Student: What surface does this nanobody cover on its target, a polymer-forming cytoskeletal protein from Paenibacillus?

The target sequence is: MLSPSAKPVTADMPPFKVRGAHTRREDLTASTVDVFGQFKASGTVTAGRLKVSGECRIARHCLAEQVDSFGSLRVHSLEAAHVRSSGYLSAAEDITAITFLAKGAVQLGRLTVAESVIIRLSARSRINQLITQGSLTVSGSLLAFPLLRRPFHRLDCRLLEGVSLNLEHTSAEKVCGSRISIGPGCHIQEVRYTESLHIDKASTVTKIIKLNGPGGTPE

The starting binder is: EVQLVESGGGLVQPGGSLTLSCAASGFTISGGPMAWYRQAPGKKRELVAGIFRFGGTFYMDSVKGRFTISRDNAKNSVYLQMNSLRAEDTAVYYCAAARPPAHLLTPNPDYWGQGTLVTVSS

Structure prediction before any mutation:
Amino acid sequence: MLSPSAKPVTADMPPFKVRGAHTRREDLTASTVDVFGQFKASGTVTAGRLKVSGECRIARHCLAEQVDSFGSLRVHSLEAAHVRSSGYLSAAEDITAITFLAKGAVQLGRLTVAESVIIRLSARSRINQLITQGSLTVSGSLLAFPLLRRPFHRLDCRLLEGVSLNLEHTSAEKVCGSRISIGPGCHIQEVRYTESLHIDKASTVTKIIKLNGPGGTPE
Amino acid sequence: EVQLVESGGGLVQPGGSLTLSCAASGFTISGGPMAWYRQAPGKKRELVAGIFRFGGTFYMDSVKGRFTISRDNAKNSVYLQMNSLRAEDTAVYYCAAARPPAHLLTPNPDYWGQGTLVTVSS
């Protein structure tokens, strides 16, 4: 059944703000949820915008149009149109979004995105499976001591799949796409591509398979 | 019984416009994400455009700026406005619904319509 019981969010609904520490057992629906302190939700959270500057833990599903997290956000699962995280973000299950931007650490199982994923590495991150219908860009920033910082500025994955992939400082078992650029600092077991592949001399790819059709699957 | 019924397909010249409609029955469309897929002869069915519960929309690159997805919750219907049509847009267009949104984004929607044919030719 496609008819979830959650109430629609309207612009005239009151906002929900957290200062200090707050625990909520009931499902929450609000036009905005602003967390400046510490918030624990045992139920679901539905918001037009979720903004996290402190610590937010949601034990069940989070549904939002916009997620802006500068602090720590931990969810069971998340459905959002746009996700921007510069703090810490983790999910026990799936995150699904239209766009996803991370500048902080992420610890995710499965990330499924309709358009673009941008990951600017500032800490060690892990995403077990990342599937986008569009682009993925993973970029690193080397600081004053690059050799000492390489293990801390890395993305670890099992599967990365998209149309256009531009990777740096990424370890993965499998990378699939149409146009794939493997930049410096990558260690990938298998790449499957349909249009083009570039591999930087400072990266390793063990197995390369060119596919004859779109979608990154063998015929 | 859940049903999705597309309409509005037809023959149009390049540069022309069409509006596709998808009427849903047996469920409320505001409860989940909706999308349009298309399938050209000999090709895999591909995602064209979608709309999330809060109205966030997304489009494949080749249709951005030309196609607009919209939803009318009062009519329980989803629309695809197609402008500046090209021969490459010729396909059967399908309305789809899913729970959760990942099923819409990885091709495993829970429900499909029967499809409506759009032919773009002079």

Tutor: It covers a patch of strands and loops where alanines, threonines and larger hydrophobic residues lie among glutamates. All structures and binding effects here are computed, not measured. Numbering runs sequentially along each chain, with no antibody scheme.

Initially, the binder's CDR2 sets F52, F54 and F58 against a surface including target L63, A80 and I98. CDR3 reaches target E79, T96 and T112 to A114, while framework K64 forms a salt bridge with target E115. Each round mutates the best binder so far, the reference.

Student: Would G56→S be a step backward for this binder?

Tutor: Yes, predicted binding worsens. This CDR2 glycine only grazes target I98. Serine adds a hydrogen bond to target E65, but binder P101 loses its packing against E79 and T96, and binder T106 leaves I131. Those losses may outweigh the bond.

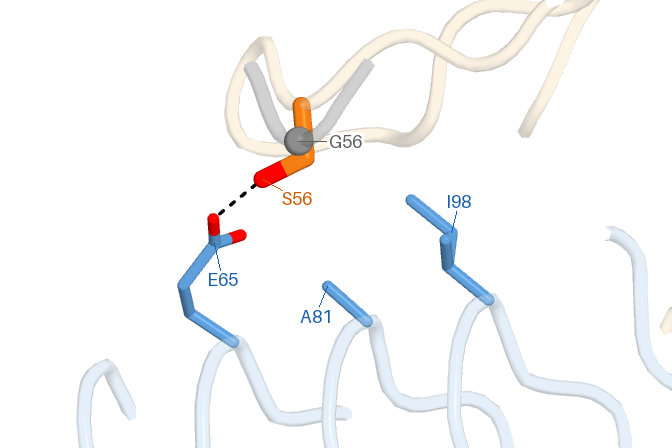
G56→S near target E65, A81 and I98, with the old side chain gray, the new one orange and target residues blue. In every panel, a dashed line is a polar contact in that particular model; the text follows the consensus of the predictions, so the two can differ.

Student: Would T106→Q likely compromise the binder's hold?

Tutor: Yes, the predicted loss is large. This CDR3 threonine rests against target I131, and with glutamine the binder has no reliable placement. A longer polar chain may suit that hydrophobic neighbor poorly.

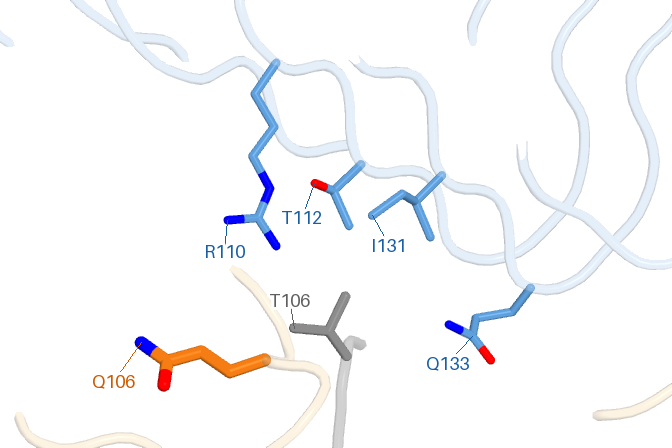
T106→Q laid onto the reference pose, near target T112, I131 and Q133.

Student: Is F54→K + L105→Q predicted to strengthen or weaken binding?

Tutor: To weaken it greatly. F54 covers target V9, L63, A64 and E65, while L105 lies along T112 to A114. The variant's position is uncertain. Removing two hydrophobic anchors is a plausible cause, though their effects cannot be separated.

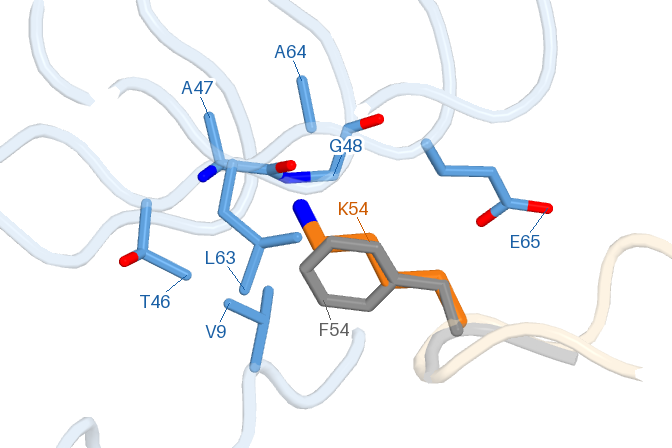
F54→K laid onto the reference pose, near target V9, L63, A64 and E65.

Student: Is D110→P an improvement over the reference?

Tutor: No, it is a large predicted step backward, leaving no dependable binding arrangement. D110 has no stable target contact, so contacts do not explain this. Proline might distort the CDR3 backbone.

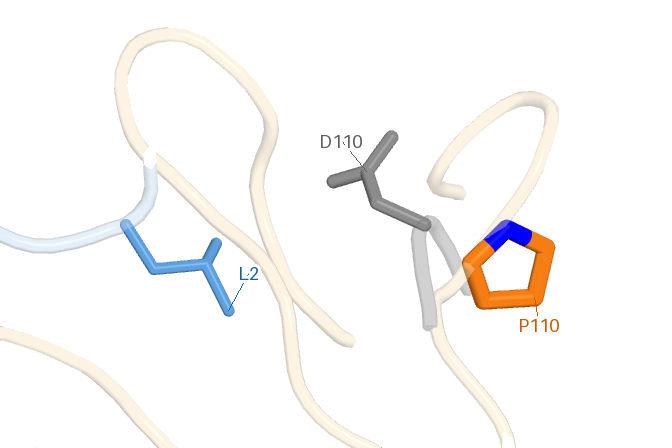
D110→P laid onto the reference pose, near target L2.

Student: Would A102→R set the binder back?

Tutor: Yes, modelled binding worsens sharply. This CDR3 alanine sits against target T112, and the variant cannot be placed with confidence. There may be too little room for arginine.

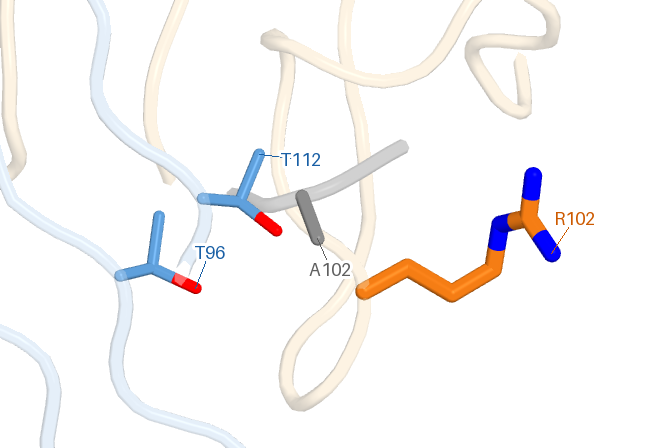
A102→R laid onto the reference pose, near target T96 and T112.

Student: Would P101→L likely loosen the hold?

Tutor: Unlikely; it is predicted to tighten, and this becomes the reference. Leucine keeps proline's contacts with target E79 and T96, reaches A97 and makes a backbone hydrogen bond to E79. Unlike proline, it has a backbone NH to donate, which may explain the gain. That comes despite binder F52 releasing target A97 and I98, and binder T106 releasing I131.

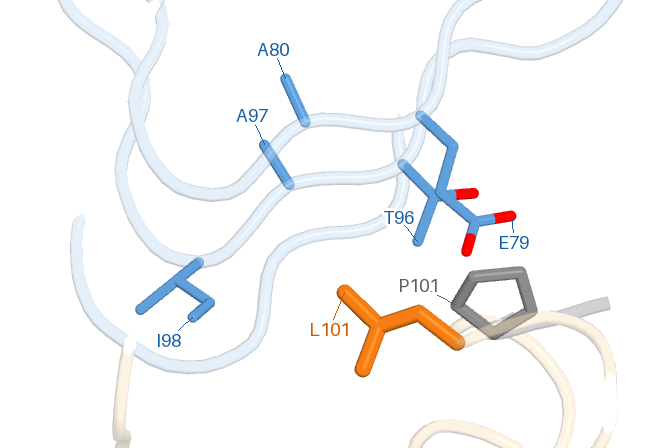
P101→L near target E79, T96 and A97.

Student: Should Y59→E strengthen or weaken binding?

Tutor: It is predicted to weaken it. The backbone of Y59, in CDR2, hydrogen-bonds to target E115, whereas glutamate only brushes that residue. Repulsion between the two acids may contribute.

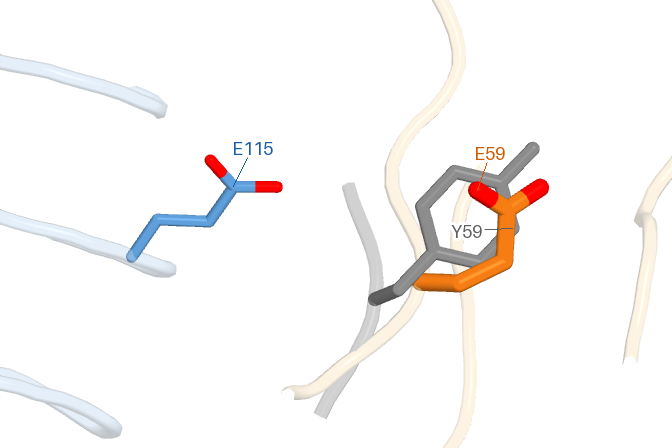
Y59→E beside target E115.

Student: Does Y59→N improve on the reference?

Tutor: No, it is a predicted step backward. The backbone bond to target E115 survives, so contacts leave this unexplained. Tyrosine may help support the loop.

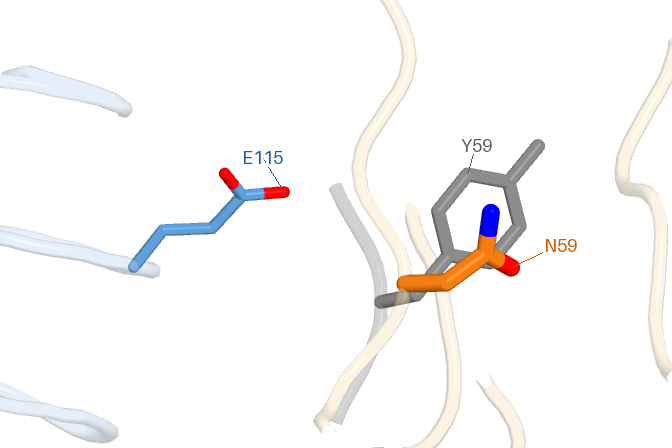
Y59→N beside target E115.

Student: Would H103→P be a step backward?

Tutor: Yes, computed binding is far worse, with no convincing docked position. H103 makes no lasting target contact, so the cause may be proline restricting the shape of CDR3.

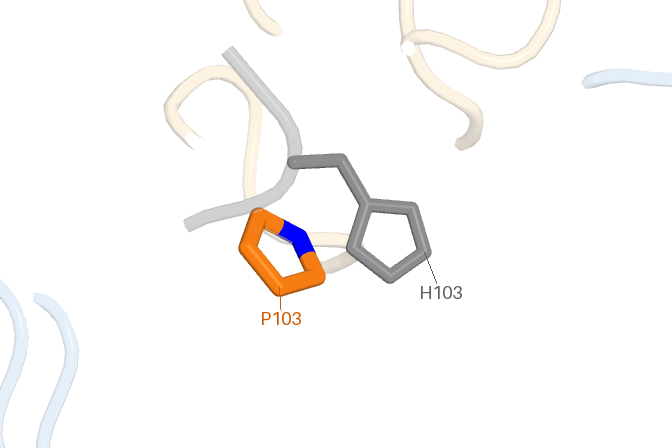
H103→P laid onto the reference pose, with no target residue close enough to draw.

Student: Would A102→N + D110→F compromise the hold?

Tutor: Yes, severely, by prediction. In this reference, A102 rests on target T96 and D110 skims target L2. The variant has no trustworthy pose. Crowding at 102 or altered loop support at 110 could be responsible.

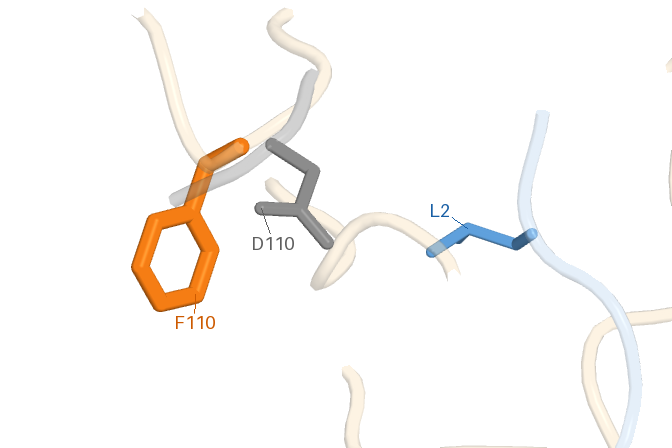
D110→F laid onto the reference pose, near target L2.

Student: Is R99→E expected to strengthen or weaken binding?

Tutor: Neither; predicted binding stays about the same, and the reference keeps R99. Both side chains make only glancing contact with target L2, S3 and E79, perhaps why reversing this CDR3 charge matters little.

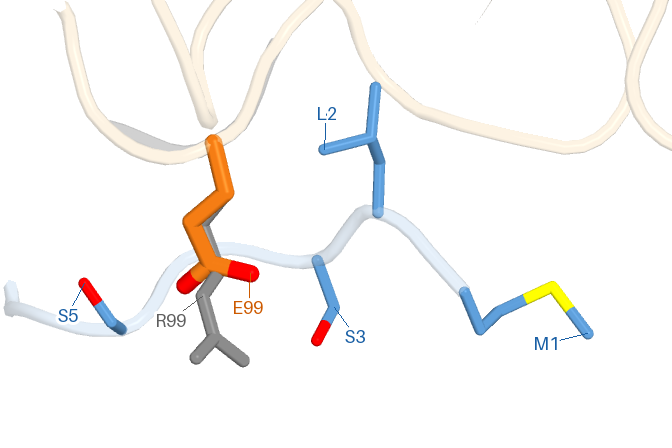
R99→E near target M1, L2, S3 and S5.

Student: Is F54→Y + Y59→F an improvement?

Tutor: No, predicted binding slips back. Tyrosine at 54 retains target L63 but loses V9, A64 and E65, while phenylalanine at 59 keeps the backbone bond to E115. The added hydroxyl at 54 may fit poorly, but either mutation could carry the cost.

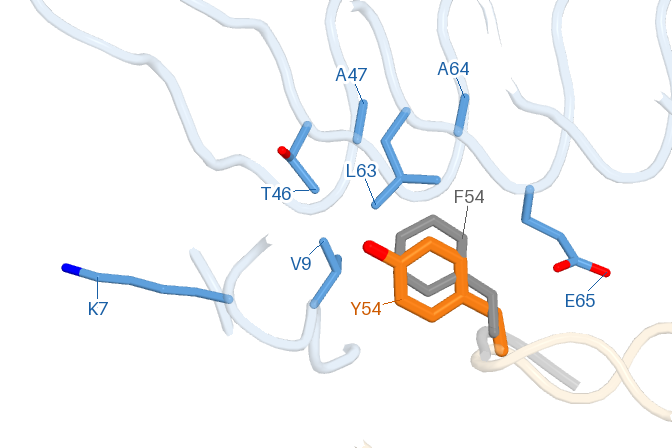
F54→Y near target V9, L63, A64 and E65.

Student: Would G56→S be a step backward on the current reference?

Tutor: No, it is a predicted step forward, and it is kept. Glycine's faint contacts with target E65 and I98 give way to a hydrogen bond with E65, now without losses elsewhere. The only difference from the first round is L101, which may secure CDR3 well enough for that bond to pay off.

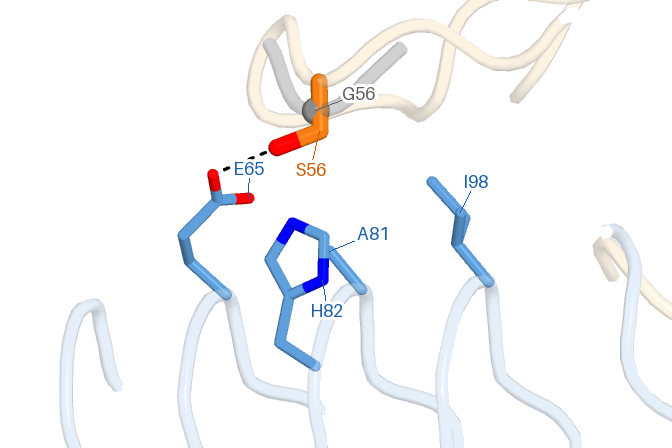
G56→S near target E65, A81, H82 and I98.

Student: Would T57→P + F58→Y likely compromise the hold?

Tutor: Unlikely; the modelled hold is about the same, so the reference stands. Position 57 still just grazes target I98 and E115, and either ring at 58 lies against I98, A114 and E115. Tyrosine apparently supplies a similar aromatic face.

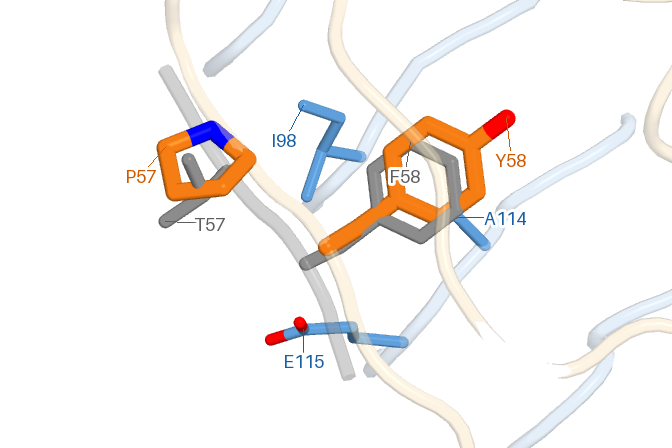
T57→P + F58→Y near target I98, A114 and E115.

Student: Is I29→V + P100→R predicted to strengthen or weaken binding?

Tutor: To strengthen it, and both mutations are carried forward. Proline at 100 scarcely reaches target E79, whereas arginine packs against H61 and E79, bringing positive charge near the acid. Binder F54 also gains target A47. Neither residue at 29, in CDR1, makes steady contact, so arginine has the more visible role, but no variant isolates it.

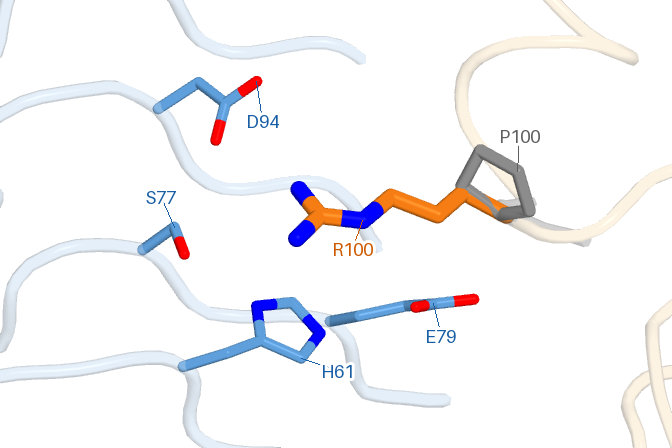
P100→R near target H61, S77, E79 and D94.

Student: Is S56→A + L101→I better than the reference?

Tutor: No, it is a predicted step backward. Alanine lacks the hydroxyl for bonding to target E65. Isoleucine keeps the backbone bond to target E79 but loses A97. Binder F52, F54 and R100 also lose their packing against target L63, A47 and E79, respectively. Both mutations may contribute.

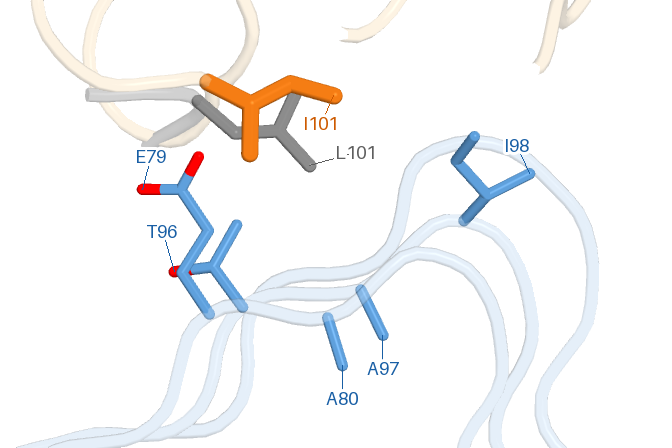
L101→I near target E79, T96 and A97.

Student: Would T57→A + H103→R set the binder back?

Tutor: No, the prediction is more like standing still, and neither is adopted. Position 57 remains in light contact with target I98 and E115, and 103 still has no steady partner, which probably explains the tolerance.

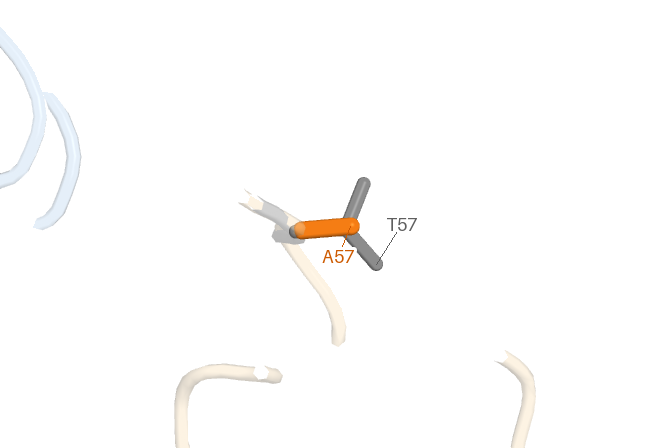
T57→A, with no target residue close enough to draw.

Student: Which design ranks best overall?

Tutor: The one carrying I29→V + G56→S + P100→R + L101 in place of proline. Its predicted binding is far better than the starting binder's, and its interface is modelled with confidence.

Its sequence is: EVQLVESGGGLVQPGGSLTLSCAASGFTVSGGPMAWYRQAPGKKRELVAGIFRFGSTFYMDSVKGRFTISRDNAKNSVYLQMNSLRAEDTAVYYCAAARRLAHLLTPNPDYWGQGTLVTVSS

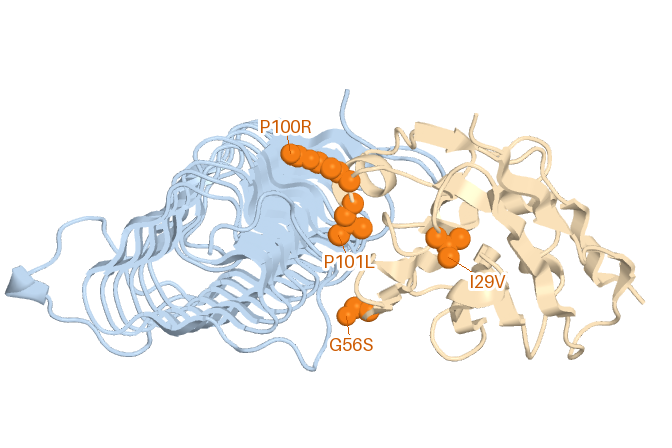
The whole final complex, with the target pale blue, the binder pale orange and side chains that differ from the start as orange spheres.

Student: What does this target want from a binder?

Tutor: In CDR2, the predictions favor aromatic packing: F52 against target L63 and E79 to A81, F54 across the patch around V9, A47 and L63, and phenylalanine or tyrosine at 58 over I98 and A114. In CDR3, they favor leucine at 101 against target T96 and A97, a small alanine at 102, and leucine at 105 along target T112 to A114, with its backbone bonded to Q133.

The favored design also gives three target glutamates partners. E65 takes a hydrogen bond from binder S56, helpful with leucine at 101 but not proline. E79 meets the binder's L101 backbone and R100. E115 pairs with binder K64 and the backbone at 59, where tyrosine is preferred.

Binder positions 57, 99 and 103 tolerate some change. The predictions argue against proline at 103 or 110, bulk at 102, glutamine at 106, glutamate or asparagine at 59, and making both 54 and 105 polar.